# Shaping a minibinder against ribosomal protein uL23

A phenylalanine stood out from a short strand on the target, offering its aromatic ring to an approaching binder. Beside it ran a threonine-bearing loop, then a helix with both greasy and charged side chains. The target was the large ribosomal subunit protein uL23 from Bilateria, possibly just one domain of it, and the binder was a helical protein of 93 residues.

Target sequence: MDKCSNDSRIKDGMLDHYAIIKFPLTTVSAMKEIEDNNTLVFIVDVKANKHQIKQAVKKLYDIDVAKGNTLIRPDGEKKAYVRLAPDYDALDVANKIGII

Starting binder: GMSEKEIEQAVEESFDRIARRLYEFHEKYVRGPGSLADLLKDYAEIQQMLADLKALIAKVKDPETKGMFQRALALNQNLLQRLYDAGIALRNQ

Co-folded model of the target and the binder:
């Protein structure tokens, strides 16, 4: 219960898992990351750091994350490249990802 | 027509537009209070974009590239359906 917030006392400015991971990206380049690098790509809160993103993905999708990298695009979006642990298949997880 | 590279670029641009629309759909109807009427309109519009993209992918000649695009299309179709189902479920409560 500690970091996985479902408590009404959690303030606005705190990053919960739903606020950090905004949406899975399903572009061609994101699909290539899934297939080539076992990596999911998300649009994330621009203020979230790599550790927060890895924890959010782990908690939201119940998966282990090996590595998380971020990129801020010129349009101001922050993309997170989340490489899954070897025992998870990013394509299988992507097929199961629905509403965050 | 279009050269193979122009077709692939058009496919990629269409996926980018659809990804943005799916994000907006999520924000409006799953995380937000958008109306059922607007939800149904946006759903139909995104379905049409997916249908147009499917037709564009059919023009891709390289089997490996085409297969990858078809898998990406299926992921987008599945995501739209899950967003729609959630949006409808929230409005039926």
């Amino acid at each position: 219960m500690d970091k996985c917030s479902n408590d009404s006392r959690i303030k606005d400015g705190m990053l919960d898992h739903y606020a950090i991971i905004k949406f899975p990206l399903t572009t061609v380049s994101a699909m290539k990351e899934i297939e080539d690098n076992n990596t999911l790509v998300f649009i994330v809160d621009v203020k979230a750091n790599k550790h927060q993103i890895k924890q959010a993905v782990k908690k939201l999708y119940d998966i282990d994350v090996a590595k998380g990298n971020t990129l801020i695009r010129p349009d101001g979006e922050k993309k997170a490249y989340v490489r899954l642990a070897p025992d998870y298949d990013a394509l299988d997880v992507a097929n199961k990802i629905g509403i965050i | 027509g279009m050269s193979e590279k122009e077709i692939e670029q058009a496919v990629e641009e269409s996926f980018d537009r659809i990804a943005r629309r799916l994000y907006e759909f999520h924000e409006k109807y799953v995380r937000g209070p958008g109306s059922l009427a607007d939800l149904l309109k946006d759903y139909a519009e995104i379905q049409q974009m997916l249908a147009d993209l499917k037709a564009l992918i059919a023009k891709v000649k390289d089997p490996e590239t085409k297969g990858m695009f078809q898998r990406a299309l299926a992921l987008n179709q599945n995501l739209l359906q899950r967003l729609y189902d959630a949006g409808i479920a929230l409005r039926n409560q």

That phenylalanine was the target's F23, and the binder faced the site with its first and third helices. Every structure and outcome here came from computational prediction, judged at the binding interface, and none was measured. Each round mutated the best design so far, called the parent.

## Round 1: M68I

M68I was predicted to impair binding severely. From the binder's third helix, methionine had reached V28, M31 and K32 on the target. With isoleucine, the model could not place the binder reliably. A shorter, branched side chain probably could not follow that surface as flexible methionine did. The parent stayed.

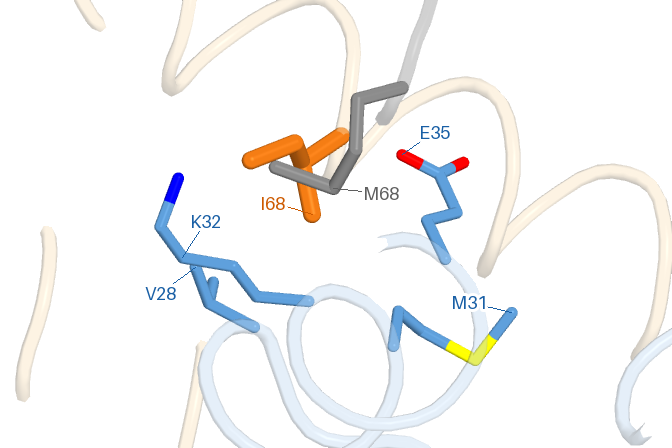
M68I near target V28, M31, K32 and E35, with the old side chain gray, the new one orange and target residues blue. In every panel, a dashed line is a polar contact in that particular model; a bond that most other predictions lack is treated as absent in the text.

## Round 2: L79F

L79F was predicted to be harmless, though no help. Leucine, on the third helix, had touched target F23 and G98. The ring kept F23 and traded G98 for P24, T26 and I99, while binder M68 lost target M31. The exchanges apparently evened out, and leucine was retained.

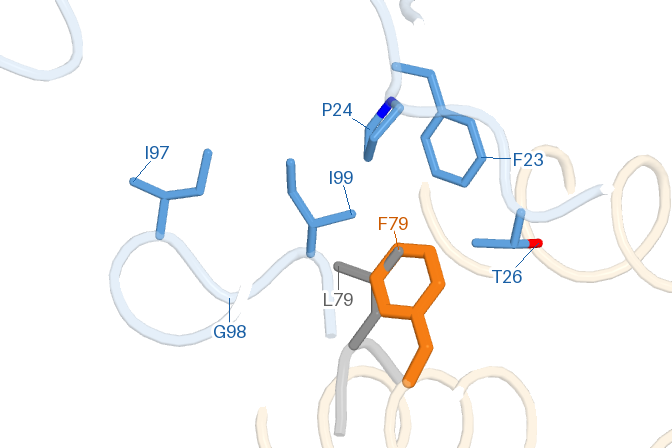
L79F among target F23, P24, T26, G98 and I99.

## Round 3: R20Q

R20Q brought a large predicted gain. This first-helix arginine had formed a salt bridge with target E77, whereas glutamine made no lasting contact. Elsewhere, binder Y23 gained target I43 and binder N76 settled against target T26, while binder M68 and L79 lost target M31 and G98, respectively.

Perhaps giving up the bridge let the helices sit more comfortably, though the contacts did not clearly explain so large an effect. This design became the parent.

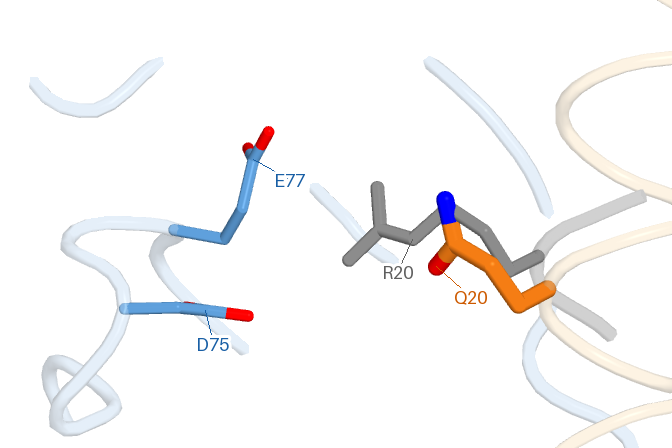
R20Q near target D75 and E77.

## Round 4: R71H

With R71H, the design was far less likely to bind, by the model. Arginine on the third helix had lain against target E35 and formed a salt bridge with it. Histidine, shorter and mostly uncharged, presumably could not replace that pairing, and no dependable complex emerged. Arginine stayed.

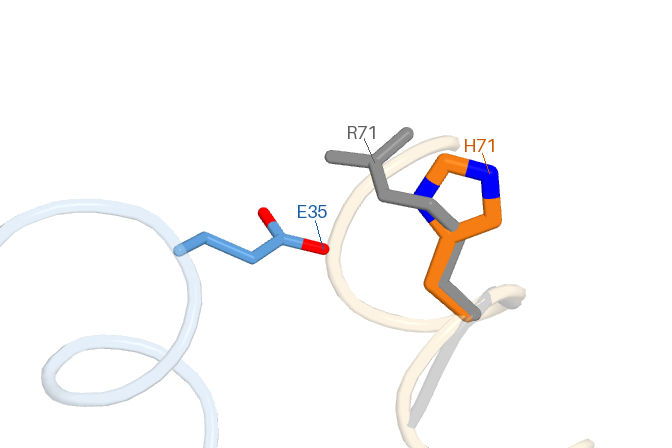
R71H beside target E35, with the variant laid onto the parent's pose.

## Round 5: D16N

D16N was predicted to be harmful. Aspartate and asparagine alike only grazed target T27 from the first helix. The mutation removed a negative charge while preserving shape, but the contacts did not explain the loss. It was dropped.

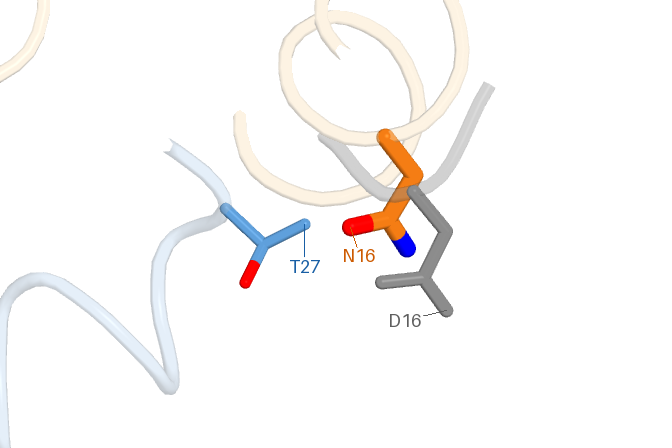
D16N beside target T27.

## Round 6: L83Q

L83Q left predicted binding essentially unchanged. Glutamine rested against target F23 from the third helix, as leucine had, while binder M68 regained target M31 and binder L79 picked up P24. The position seemed to tolerate a polar tip, but the parent was kept.

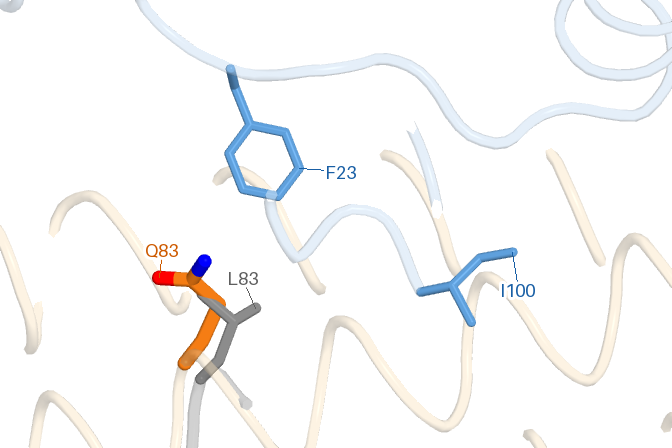
L83Q near target F23 and I100.

## Round 7: R31Q

R31Q made no real difference to predicted binding. In the loop after the binder's first helix, arginine had only brushed target Y18, I21 and K22, and glutamine held on to nothing. Such glancing contacts probably contributed little. Arginine remained.

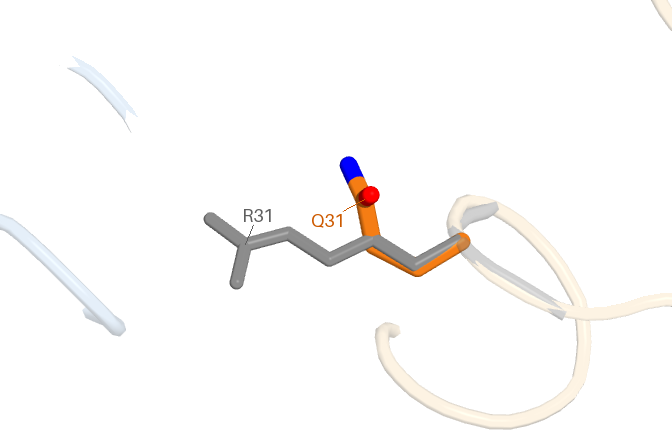
R31Q, with the old binder laid onto the new pose and no target residue close enough to draw.

## Round 8: M68A

M68A produced a large predicted loss. In this parent, methionine lay against target V28 and K32, and cutting it back to a methyl group left the binder's placement uncertain. Alanine suits helices and has no awkward branch, so lost reach was the likelier cause. The mutation was discarded.

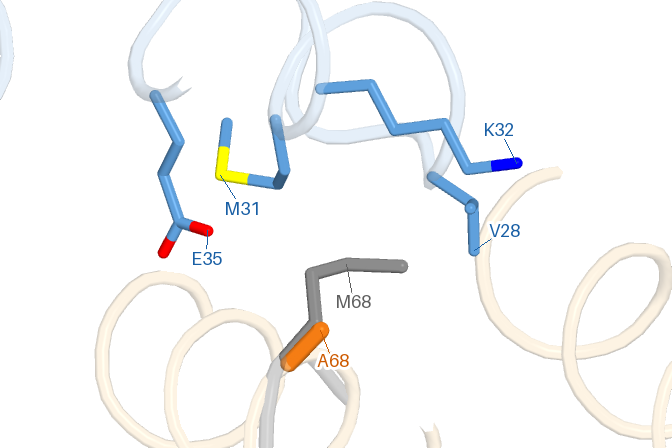
M68A near target V28, M31, K32 and E35, with the variant laid onto the parent's pose.

## Round 9: Y23R

Y23R was predicted to improve binding. The first-helix tyrosine had leaned on target F23 and I43. Arginine gave up I43, kept F23 and formed a salt bridge with E77. Binder N78 also gained a hydrogen bond to the backbone of target N95, although binder N76 sat less closely against T26.

So target E77 had a partner again, one helical turn from the old one. Arginine plausibly suited this spot because its stem could cover a ring while its tip reached an acid. Y23R was carried forward.

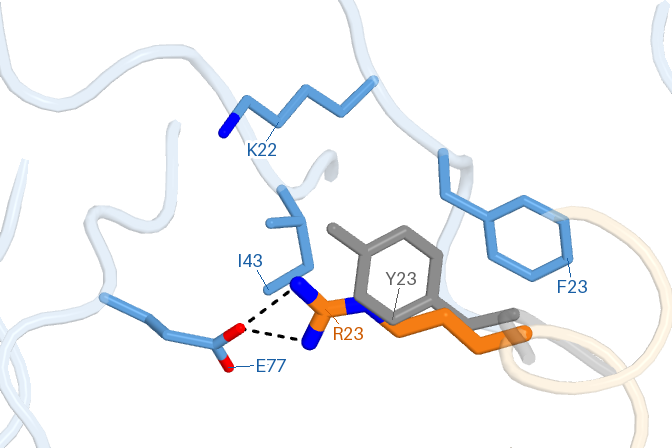
Y23R among target K22, F23, I43 and E77.

## Round 10: R71E

R71E was predicted to be very harmful. Where arginine had formed a salt bridge with target E35, the binder now offered another negative charge, and the model found no trustworthy arrangement. Repulsion may have added to the cost of losing the bridge. The parent stood.

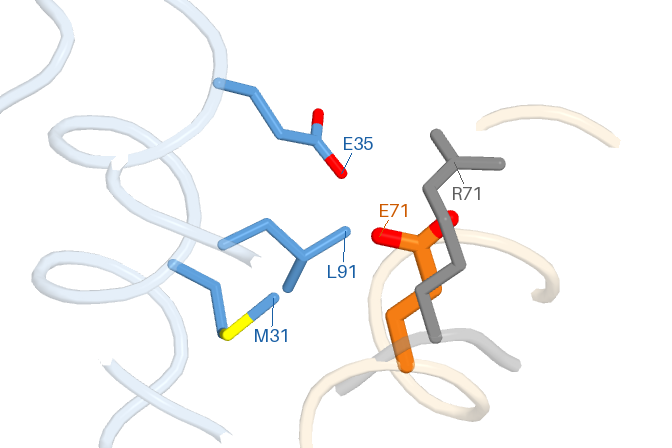
R71E near target M31, E35 and L91.

## Round 11: A72L

A72L made the design more likely to bind, by the model. Alanine on the third helix had reached only target M31. Leucine kept that contact and extended to T26 and V28, probably filling spare nonpolar space where the target's loop met its helix. It joined the parent.

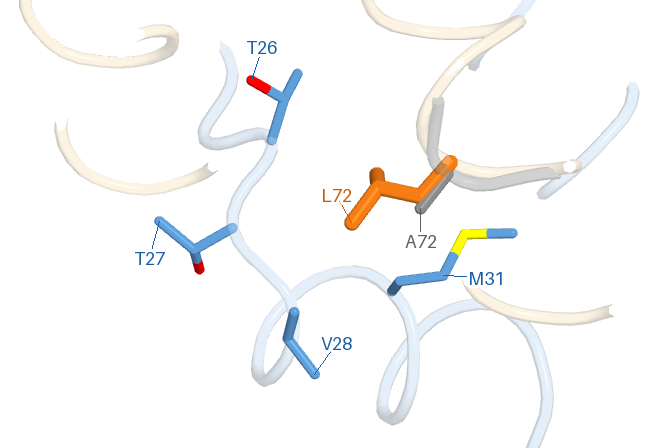
A72L against target T26, T27, V28 and M31.

## Round 12: L22R

L22R led to a steep predicted loss. The first-helix leucine had rested on target F23, and arginine left that ring to form a hydrogen bond with T26. Binder R23 lost its bridge to target E77, binder H26 lost F23, and binder N76 lost its bond to the T26 backbone. In this setting, the new bond seemed to come at the neighbours' expense. The mutation was not kept.

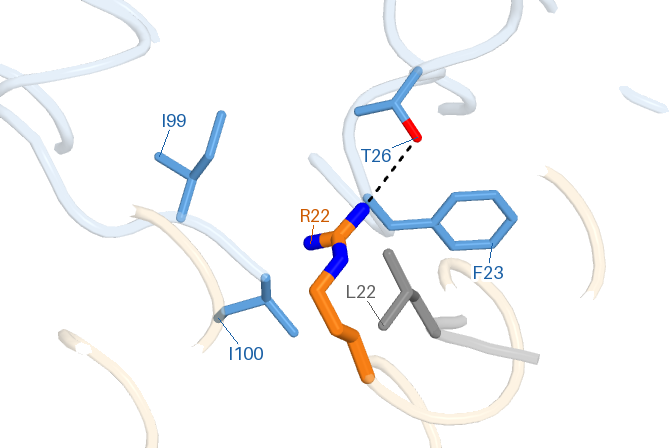
L22R near target F23, T26, I99 and I100.

## Round 13: R71Y

R71Y was predicted to impair binding sharply. The salt bridge with target E35 was no longer possible, and the binder's position became doubtful. Tyrosine offered bulk and a hydroxyl, but taken with histidine and glutamate, it suggested that this spot needed a long, positively charged side chain. Arginine was retained.

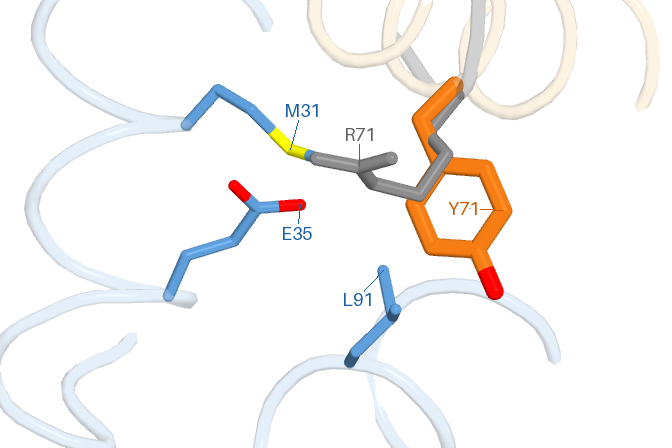
R71Y near target M31, E35 and L91, with the variant laid onto the parent's pose.

## Round 14: E12Y

With E12Y, the model made binding much less likely. Tyrosine touched target V28 from the first helix, just as glutamate had, but the third helix's contacts shifted. Binder M68 traded target V28 and M31 for K32, and binder L75 traded T26 for M31. The bulky ring may have disturbed the fit around V28. Glutamate stayed.

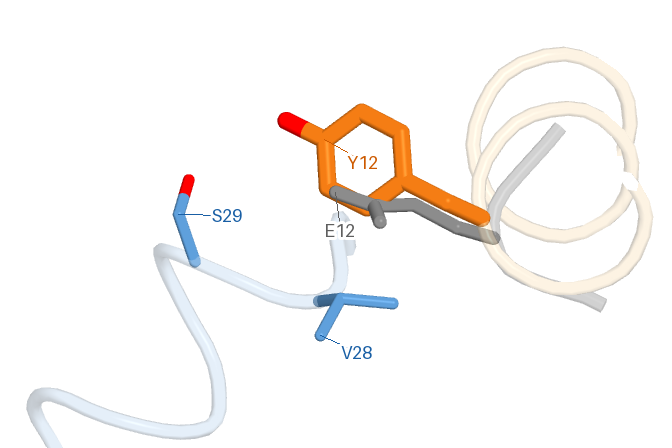
E12Y beside target V28 and S29.

## Round 15: A19N + L22R

A19N + L22R was predicted to be helpful. On the first helix, alanine had merely skimmed target F23, T26 and T27, whereas asparagine lay against T27 and hydrogen-bonded to the T26 backbone. Binder R22 kept leucine's contact with target F23 and added hydrogen bonds to T26 and the P24 backbone.

Binder H26 moved from target F23 to I100, bonding to its backbone, and binder L75 gained target N95. Binder L79 and L83 let go of F23.

L22R alone had been a large predicted loss on this same parent, so asparagine may have helped arginine settle along the loop. A19N was never tried alone, so the credit belonged to the pair. Both were carried forward.

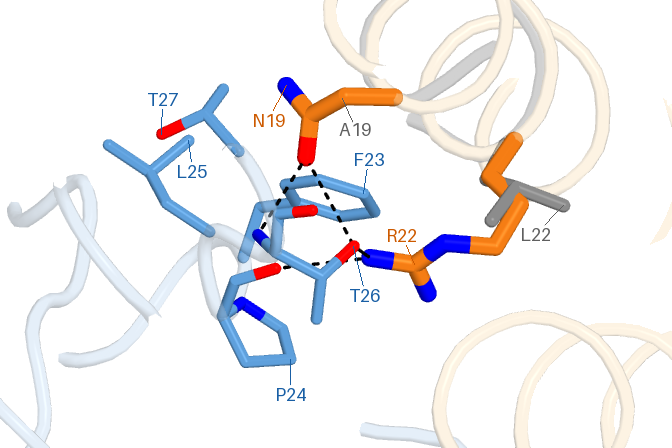
A19N + L22R along target F23, P24, L25, T26 and T27.

## Round 16: N76W

N76W was predicted to do serious harm. From the third helix, asparagine had hydrogen-bonded to both the backbone and the side chain of target T26. Tryptophan could not reproduce that geometry and was probably too large for the space. No reliable complex was found, and the parent remained.

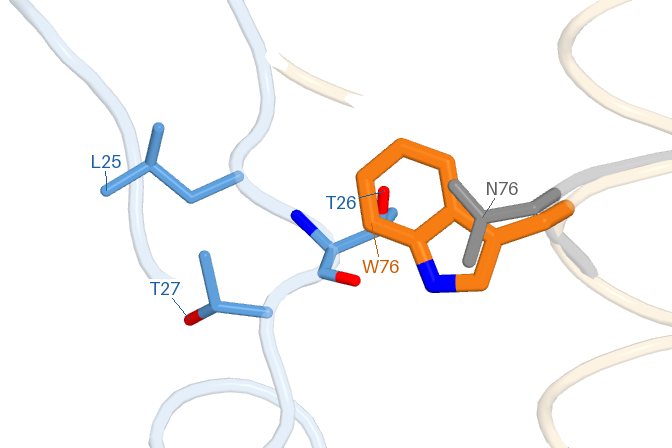
N76W near target L25, T26 and T27, with the variant laid onto the parent's pose.

## Round 17: N19F

N19F gave a predicted loss. Phenylalanine kept target T27 and added F23 and L25, but could not make asparagine's hydrogen bond to the T26 backbone. Binder N76 lost its bond to that backbone too, and binder H26 slipped from target I100 back to F23. Extra nonpolar contact apparently did not repay the lost bonds, so asparagine stayed.

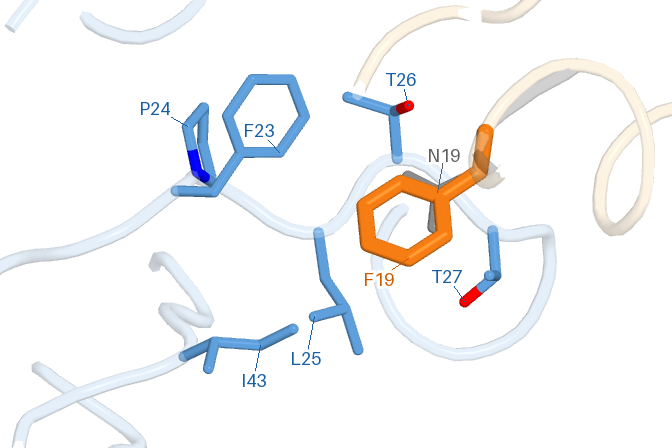
N19F near target F23, P24, L25, T26, T27 and I43.

## Round 18: L75M

L75M was predicted to impair binding. Leucine on the third helix had fitted against target T26, A94 and N95. Methionine kept these and reached M31 and I34, but binder N78 lost a hydrogen bond to target N95. That loss, or methionine's greater flexibility, may have outweighed the wider contact. Leucine was kept.

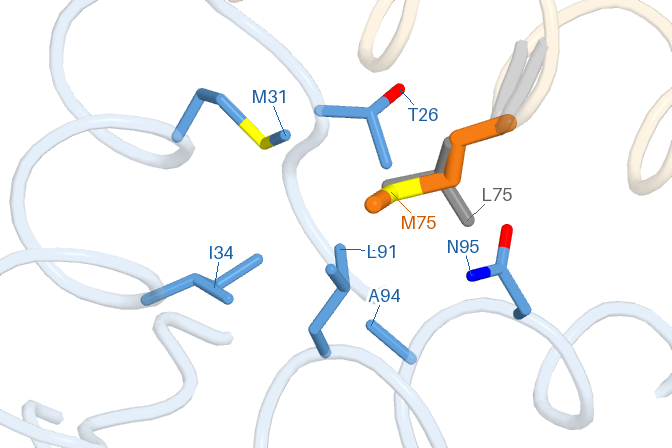
L75M among target T26, M31, I34, L91, A94 and N95.

## Round 19: M68V

M68V came with a heavy predicted loss. Methionine had nestled against target M31 in this parent, while valine only grazed M31 and E35. Like isoleucine and alanine, it probably lacked the reach to engage the target's helix. The parent was unchanged.

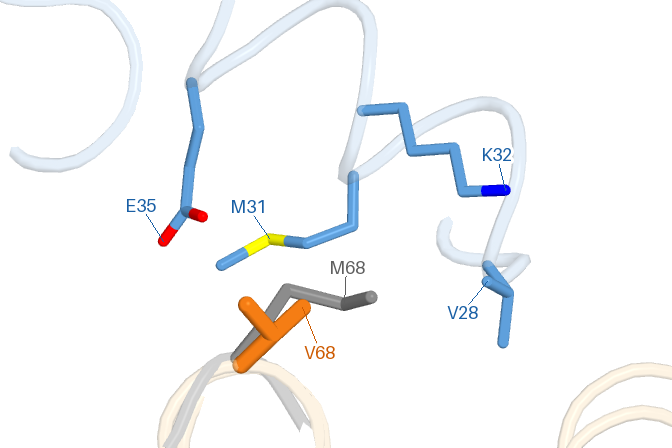
M68V near target V28, M31, K32 and E35.

## What the target wanted

The best design came from round 15 and carried A19N + R20Q + L22R + Y23R + A72L. Its interface was modelled with confidence, and it was predicted to bind far better than the start.

Final binder: GMSEKEIEQAVEESFDRINQRRREFHEKYVRGPGSLADLLKDYAEIQQMLADLKALIAKVKDPETKGMFQRLLALNQNLLQRLYDAGIALRNQ

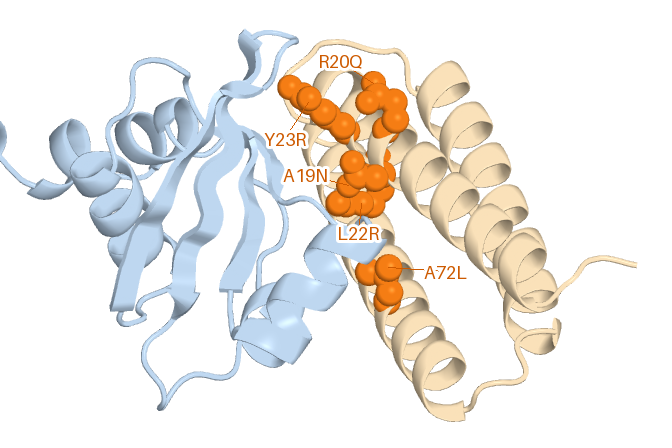
The whole final complex, with the target pale blue, the binder pale orange and the side chains that differ from the start as orange spheres.

Along the target's V28 and M31 helix, the predictions favored long, unbranched methionine at binder position 68, leucine at 72, and arginine at 71 to pair with target E35. Shortening 68 or removing the positive charge at 71 was costly every time.

Around target T26, they favored hydrogen-bonding side chains: asparagine at binder position 76, and asparagine at 19 together with arginine at 22. Beside target F23, they preferred arginine at binder position 23, reaching E77, with glutamine at 20. Near target A94 and N95, leucine at binder position 75 was preferred to methionine. Binder positions 31, 79 and 83 tolerated the substitutions tried, without benefit.

The predictions argued against aromatic rings at binder positions 12, 19 and 76, against asparagine in place of aspartate at 16, and against arginine at 22 without its partner at 19. Overall, they favored well-fitted nonpolar side chains on the target's helix, hydrogen bonds along its loop, and positive charges placed to meet its glutamates.